An exposed valine, set on a strand beside an aspartate, lay at the centre of the site on the YbaB/EbfC family DNA-binding protein of Actinomadura harenae. The binder was an antibody Fv, numbered sequentially along each chain. All structures and binding effects described here were computed rather than measured.

Target: MNDQELLNDGAPPDAAETQMTLERLTRLGRKLEELHRRLDAKLLECRSADGLVAATVTGNGDIVDLTIDQRAITDPDARRRLDAVITEVIGQANAKSRRLREAAETKVIESQGR

Starting Fv: VH: EVQLQQSGPELVKPGASVKMSCKASGYIFTSRLIHWNKQSHGKSLEWIGYIGLQFGRKGYNHKFKGKATLTVDKSSSTAYMDVRTLTSEDSAVYYCGRGDGASQWYWGQGTTLTVSS VL: DVLMTQTPLSLPVSLGDQASISCRSSQTEFDYYLEYDVEWYLQKPGQSPKLLIYKTSERFSGVPDRFSGSGSGTDFTLKISRVEAEDLGVYYCFQHIGGPLTFGGGTKLEIK

Predicted structure:
């Protein structure tokens, strides 16, 4: 605990690196929270090939709407396939939201890397 | 034919709250999301948020989170917006819109809110 | 937030002229992957906005073919090939590329 320690090193190199790492992680955490808040307002839609089923999800993957046209119920061929079509449309919407979210998170993480 | 019928004009004092409504009627294949928009006199439109008539899921523009609250009555296909702690900056015409996902194909007639002492 | 910058703010025209309105988006790091979901709305005096163009270039039902939309990346354009009196009003671009959803500042199409 002499003047040399105070003059040359305010903290050990590991402590200084730890402090800088904690500051970066704190900033990253705030940016990711902001991103996820923005993703709640992002709407992604997928529609079946015949246009009779549509699902809307948020950028965080929450389903906010599932719309089924009456023709999907009244047409016997469409009705037979309805469960599979709904599953596919929801799956596509979820995949779209996941891809968006992962790309955006990667971008945020890269903006913090030095 | 899809129609969005909004509640009538409101004249309120600063500090109060107001609740306005948007009733959806008619049938067409569209998303069952209701969007809300604000237009102050002589200014552009601002998107406030959405609410789903079916599931009640909602999302807000961060500028309006805590200021506006969206709710729904599923049985009457009516969306509501509460605006709290009113100031003169909240004076505007408020529109609801409905369409495919984020698109607003059909708009209500607007609700004029005047906040005045 | 994605900002939508419209130009010009005011566009005086003579009837029968071609009009062109520009909208530029300010993409953010997470909006980069959300291309080509720009819409155009017309608000006539005393009326609610009406959708003209969605998906950047698709005309909504009942919209005359003198309206066309185009764009890519950050730059979007609405064109009116022959302006008619019913086309006067304020035009807004609108993005649902990323949240929150945002409108442009508007372009007033007016005579002269």
């Amino acid at each position: 605990m002499n003047d040399q320690e105070l003059l040359n090193d305010g903290a050990p190199p590991d402590a200084a690196e730890t402090q800088m790492t904690l500051e970066r992680l704190t900033r990253l955490g705030r940016k990711l929270e902001e991103l996820h808040r923005r993703l709640d307002a992002k709407l992604l839609e997928c529609r079946s090939a015949d246009g009779l089923v549509a699902a809307t999800v948020t950028g965080n993957g929450d389903i906010v709407d599932l719309t089924i046209d009456q023709r999907a119920i009244t047409d016997p061929d469409a009705r037979r396939r309805l469960d599979a079509v709904i599953t596919e449309v929801i799956g596509q919407a979820n995949a779209k939201s996941r891809r968006l979210r992962e790309a955006a998170e990667t971008k945020v993480i890269e903006s913090q890397g030095r | 034919e899809v129609q969005l019928q909004q509640s009538g004009p409101e004249l309120v004092k600063p500090g109060a709250s107001v609740k306005m409504s948007c009733k959806a009627s008619g049938y067409i294949f569209t998303s069952r999301l209701i969007h809300w928009n604000k237009q102050s006199h002589g200014k552009s439109l601002e998107w406030i948020g959405y609410i789903g008539l079916q599931f009640g899921r909602k999302g807000y523009n961060h500028k309006f989170k805590g200021k506006a609250t969206l709710t729904v009555d599923k049985s009457s296909s009516t969306a509501y917006m509460d605006v709290r702690t009113l100031t003169s900056e909240d004076s505007a015409v408020y529109y609801c819109g409905r369409g495919d996902g984020a698109s607003q194909w059909y708009w209500g007639q607007g609700t004029t809110l005047t906040v005045s002492s | 937030d994605v900002l939508m910058t419209q130009t010009p703010l005011s566009l005086p025209v003579s009837l029968g002229d071609q009009a062109s309105i520009s909208c530029r988006s300010s993409q953010t790091e997470f909006d980069y992957y959300l291309e080509y979901d720009v819409e155009w709305y017309l608000q006539k005096p005393g009326q609610s906005p009406k959708l003209l163009i969605y998906k950047t270039s698709e005309r909504f039902s009942g919209v005359p073919d003198r309206f066309s939309g185009s764009g890519s990346g950050t730059d979007f354009t609405l064109k009116i090939s022959r302006v008619e009196a019913e086309d006067l009003g304020v035009y807004y671009c609108f993005q649902h590329i990323g949240g929150p959803l945002t409108f442009g500042g508007g372009t007033k199409l007016e005579i002269k």

In the starting model, heavy-chain L33, Y50 and R57 surrounded that valine, target V64, while the light chain lay against the target's helices. Each design was made from and compared with the template, the best sequence up to that point.

## Design 1

Heavy-chain R32N boosted predicted binding. The arginine had made a backbone hydrogen bond to target D65; asparagine kept it, added another hydrogen bond and settled against the aspartate. The closer fit of a short polar side chain probably outweighed the lost bond between heavy-chain T30 and target T67. This design became the template.

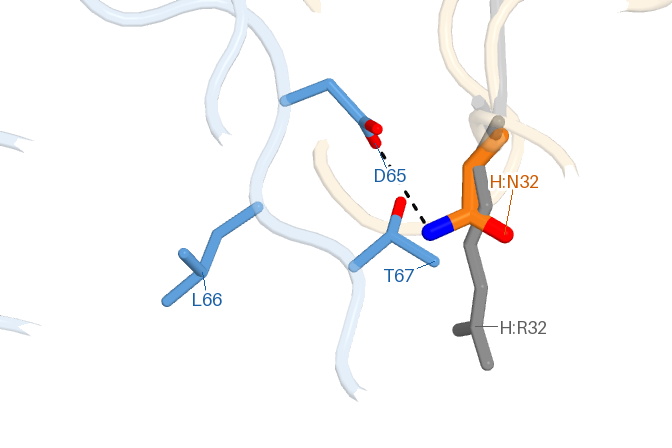
Heavy-chain R32N beside target D65, L66 and T67, with the old side chain gray, the new one orange and target residues blue. Each close-up shows one of several predicted models, with close polar atoms joined by dashes; the description keeps to bonds found in a majority of the models.

## Design 2

According to the structural model, heavy-chain S31G + light-chain I97S left binding essentially unaffected. Glycine, like the serine before it, only grazed target D65 and T67. Light-chain S97 gained a backbone hydrogen bond to target K42 as light-chain H96 lost one, suggesting an even exchange. The template was retained.

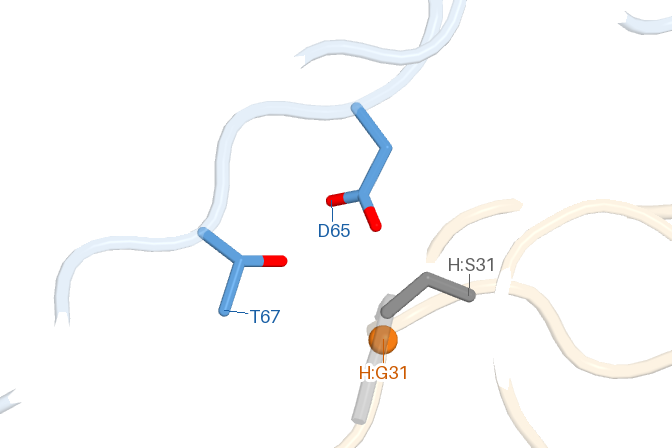
Heavy-chain S31G near target D65 and T67.

## Design 3

Heavy-chain L33I + light-chain L34E made the Fv a stronger predicted binder. Isoleucine kept the contacts with target V64 and D65 and also reached T56, while heavy-chain Y50 and Q54 gained hydrogen bonds to the target backbone. Light-chain position 34 had no persistent contact before or after. A better fit of the β-branched side chain against the strands was plausible, although neither mutation was tested alone. Both were carried forward.

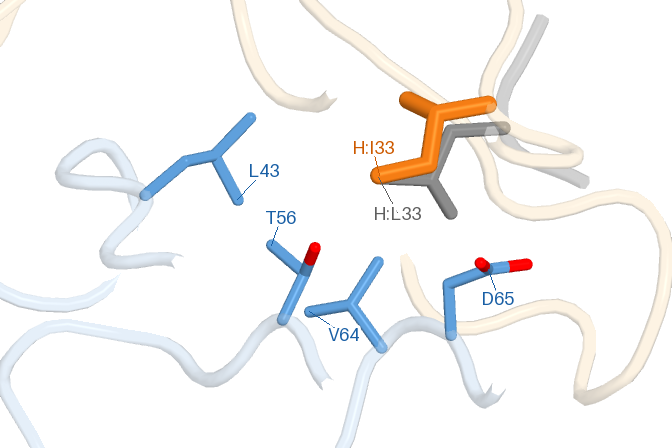
Heavy-chain L33I with target L43, T56, V64 and D65.

## Design 4

The outcome of heavy-chain R57H was a loss of predicted binding. Histidine still rested on target D62 and V64 but lacked arginine's salt bridge to D62 and hydrogen bond to the I63 backbone, presumably because it is shorter and mostly uncharged. The template kept arginine.

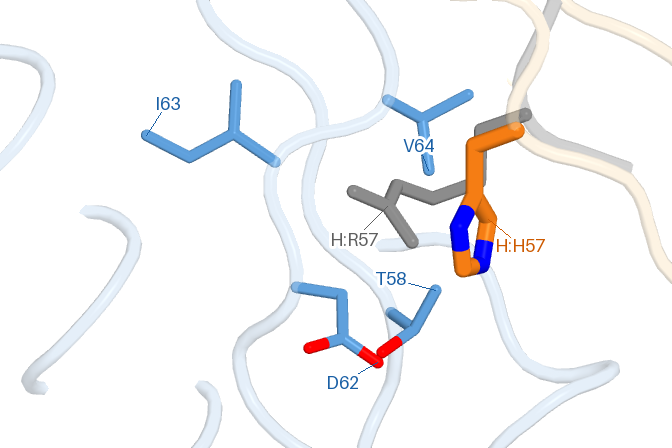
Heavy-chain R57H with target D62, I63 and V64.

## Design 5

Heavy-chain I33N + R57K sharply reduced computed binding and was discarded. Asparagine only skimmed target T56, V64 and D65, where isoleucine had fitted closely. Lysine preserved the salt bridge to target D62 but not the bond to the I63 backbone. Either loss could have contributed.

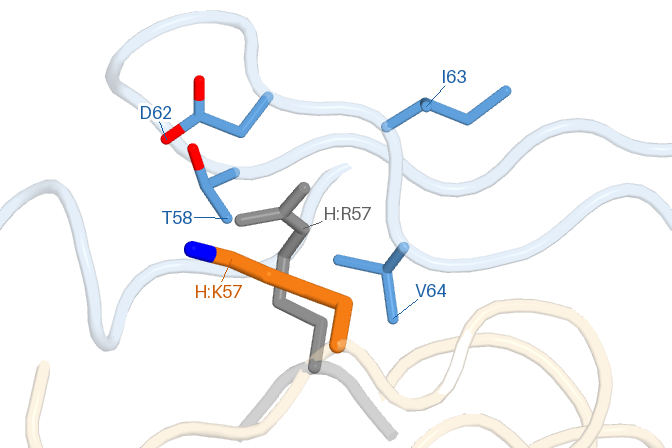
Heavy-chain R57K with target D62, I63 and V64.

## Design 6

In the model, heavy-chain S31G + R57H decreased binding, and the template stood. Glycine remained marginal to the interface. Histidine kept the hydrogen bond to target I63 this time but again lacked the D62 salt bridge, which pointed to the missing charge as the likelier cost.

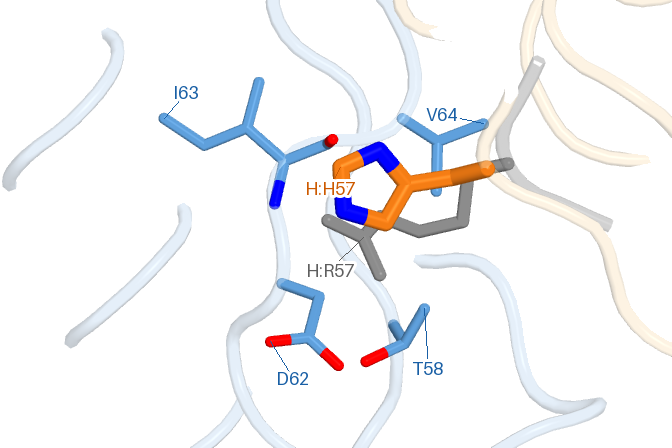
Heavy-chain R57H beside target T58, D62, I63 and V64.

## Design 7

Heavy-chain I33P + Y50R + light-chain F30Y left a far weaker predicted binder and was dropped. The Fv could not be placed reliably, so no new contacts could be read. Previously, heavy-chain I33 and Y50 had covered target V64, and light-chain F30 had lain against helical residues including target L35 and V108. Disturbing both nonpolar patches may have been responsible.

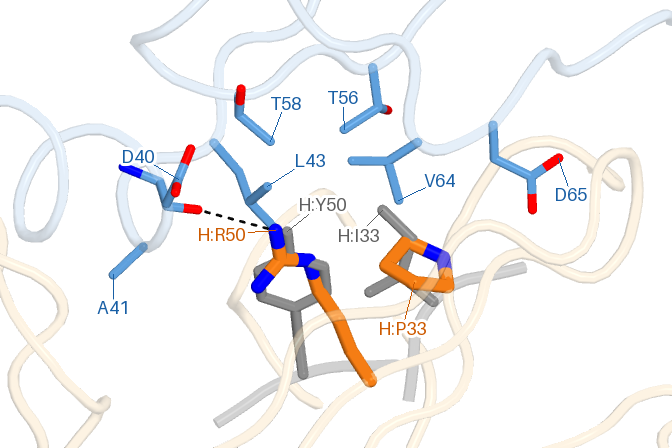
Heavy-chain I33P + Y50R with target D40, L43, T56 and V64.

## Design 8

Light-chain I97S + G98I + L101A produced a gain in predicted binding. Where glycine had merely brushed target K42, I98 reached L39 and L100 on the target's helices. S97 gave up a backbone hydrogen bond to target K42, and A101 lost a glancing contact with target A41. Burial of the target leucines was the likeliest benefit, though G98I was not isolated. All three mutations entered the template.

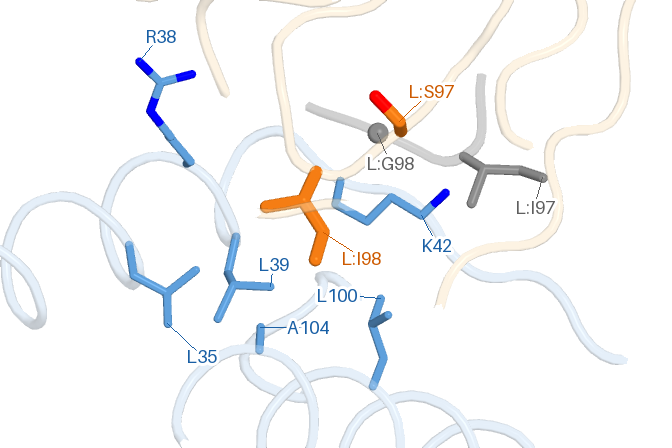
Light-chain I97S + G98I with target L39, K42 and L100.

## Design 9

Heavy-chain R57H + D100P + light-chain Y32D reduced modelled binding and was not kept. Histidine replaced the salt bridge to target D62 with a hydrogen bond and lost the bond to I63, while proline removed the salt bridge to target R47. Light-chain D32 paired with target K107, against which tyrosine had rested, but apparently did not compensate.

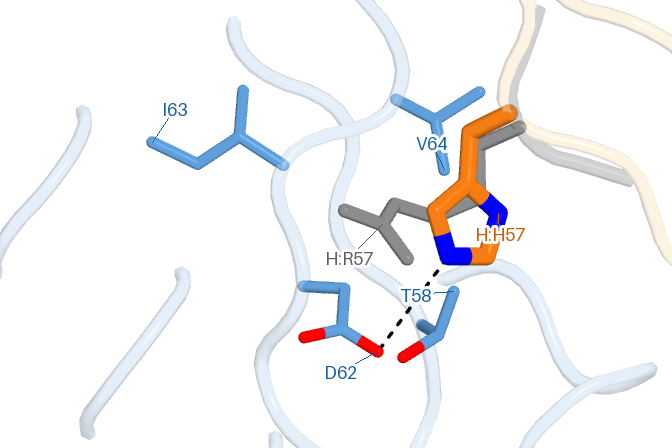
Heavy-chain R57H near target D62, I63 and V64.

## Design 10

According to the prediction, heavy-chain R57W + D100E + G101Y greatly decreased binding. Tryptophan lay across target D62, I63 and V64 without arginine's polar bonds. Glutamate, like aspartate, paired with target R47 close to the like-charged E45, and tyrosine added contact with target L43 and E45. Extra bulk seemed a poor substitute for arginine's interactions, though the effects were not separated. The template was unchanged.

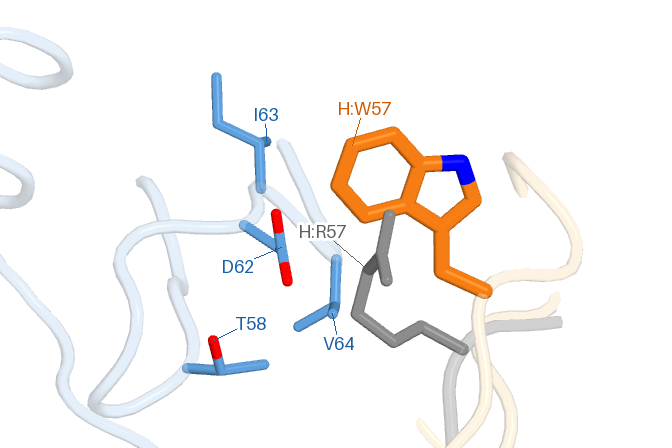
Heavy-chain R57W with target D62, I63 and V64.

## Design 11

Heavy-chain R57H, alone on the newer template, again left a weaker predicted binder and was rejected. As in design 4, the salt bridge to target D62 and the hydrogen bond to I63 disappeared, supporting the inference that packing alone was insufficient here.

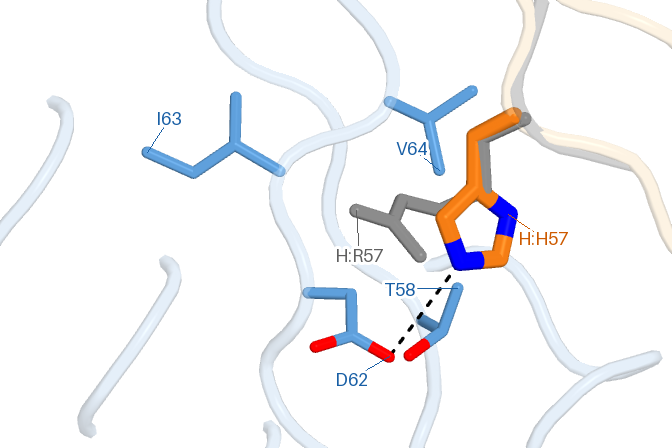
Heavy-chain R57H against target T58, D62, I63 and V64.

## Design 12

The outcome of heavy-chain S31P + D100S + light-chain Y32H was no real change in predicted binding. Serine gave up the salt bridge to target R47 but replaced a like-charge approach to E45 with a hydrogen bond, possibly an even trade. Proline and histidine loosened contacts with target D65 and K107, respectively, while new polar contacts formed elsewhere with target K31 and R38. None of the mutations was adopted.

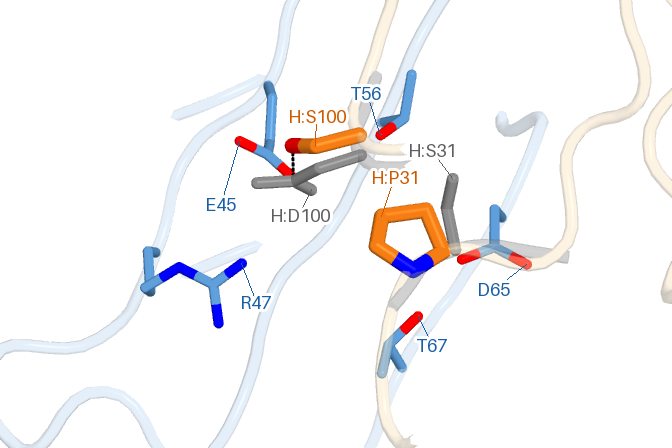
Heavy-chain S31P + D100S with target E45, R47 and D65.

## Design 13

Heavy-chain I28S + light-chain Y33V left computed binding about as it was, and the template stood. Heavy-chain position 28 had no lasting contact with either side chain. Valine lost tyrosine's contact with target A103, which therefore appeared to contribute little.

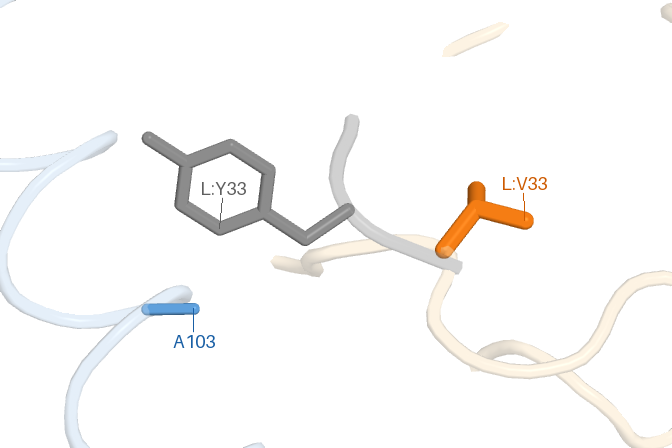
Light-chain Y33V near target A103.

## Design 14

In the structural model, heavy-chain Y50R + light-chain S97E decreased binding severely and was discarded. Glutamate gained a salt bridge and a backbone hydrogen bond to target K42. Arginine kept tyrosine's bond to the target D40 backbone but lost contact with A41, and the Fv shifted on the target. A charge beside nonpolar target L43 and V64 was a plausible cause, consistent with design 7, but Y50R was never tested alone.

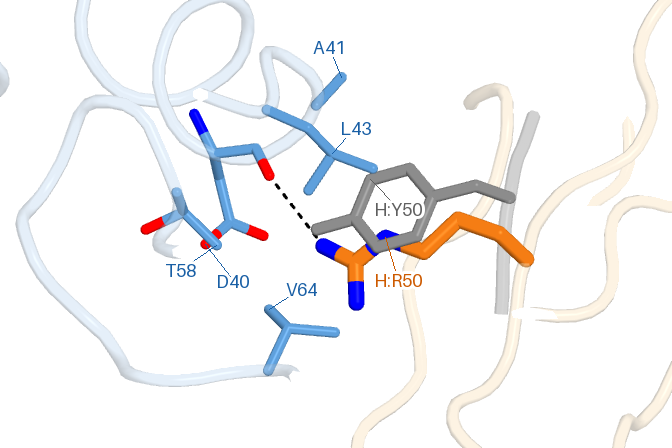
Heavy-chain Y50R with target D40, A41, L43 and V64.

## Design 15

Heavy-chain I28S alone left a roughly equal predicted binder and was not adopted. Neither side chain engaged the target steadily, and the contacts gained and lost elsewhere apparently had little net effect.

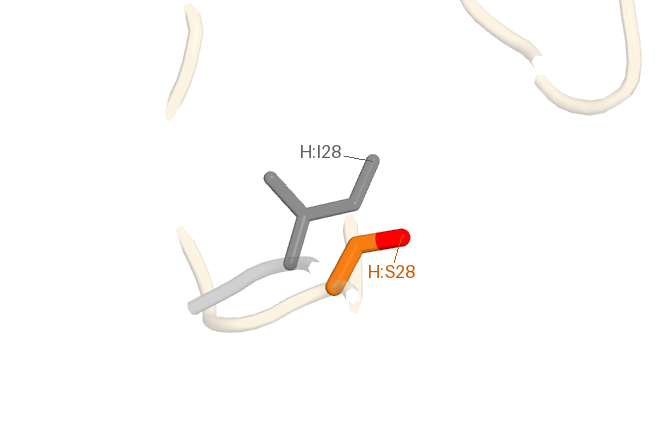
Heavy-chain I28S, with no target residue close enough to be drawn.

## Design 16

Light-chain Y33R + P100S brought no real change in modelled binding. Arginine lost the contact with target A103, as valine had, and serine lost proline's faint contact with target R38. Both positions appeared peripheral, and the template was retained.

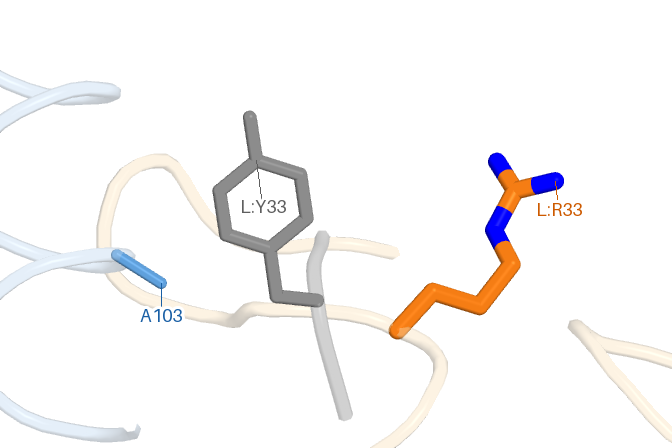
Light-chain Y33R near target A103.

## Design 17

Heavy-chain Y50F + G52Y + G59D sharply reduced predicted binding and was rejected. No reliable bound arrangement emerged, leaving the cause uncertain. Phenylalanine lacked the hydroxyl that had probably bonded to the target D40 backbone. Replacing the glycines may also have crowded target V64 and brought a like charge near D40.

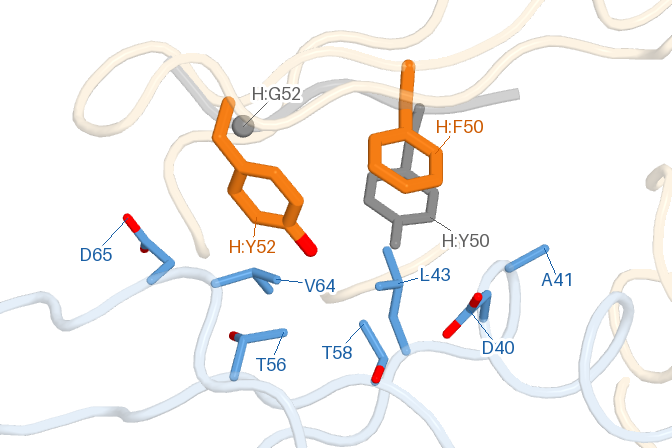
Heavy-chain Y50F + G52Y with target D40, A41, L43 and V64.

## Final design and site preferences

Design 8 was the best overall, with far better predicted binding than the start and a confidently modelled interface. It carried heavy-chain R32N + L33I and light-chain L34E + I97S + G98I + L101A.

Final Fv: VH: EVQLQQSGPELVKPGASVKMSCKASGYIFTSNIIHWNKQSHGKSLEWIGYIGLQFGRKGYNHKFKGKATLTVDKSSSTAYMDVRTLTSEDSAVYYCGRGDGASQWYWGQGTTLTVSS VL: DVLMTQTPLSLPVSLGDQASISCRSSQTEFDYYEEYDVEWYLQKPGQSPKLLIYKTSERFSGVPDRFSGSGSGTDFTLKISRVEAEDLGVYYCFQHSIGPATFGGGTKLEIK

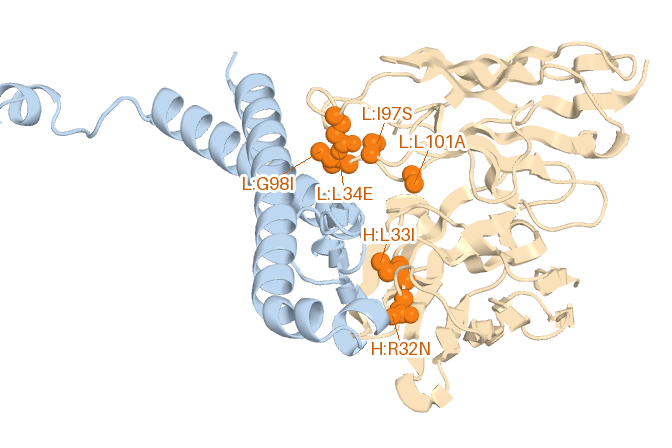
The final complex, with the target pale blue, the Fv pale orange and side chains that differ from the start as orange spheres.

The predictions favored a close nonpolar fit around target V64 and L43, bordered by polar bonds. On the heavy chain, this meant isoleucine at 33, tyrosine at 50, asparagine at 32 beside target D65, and arginine at 57 to reach both target D62 and the I63 backbone. On the light chain, they favored hydrophobic side chains against the helices, with I98 on target L39 and L100 and the original F30 on target L35 and V108.

Heavy-chain positions 28 and 31 and light-chain positions 33 and 100 tolerated the substitutions tried. The predictions argued most directly against losing the positive charge at heavy-chain 57. From combined mutations only, they also disfavored asparagine or proline at heavy-chain 33, arginine at 50, and added bulk or charge at the neighbouring glycines 52 and 59.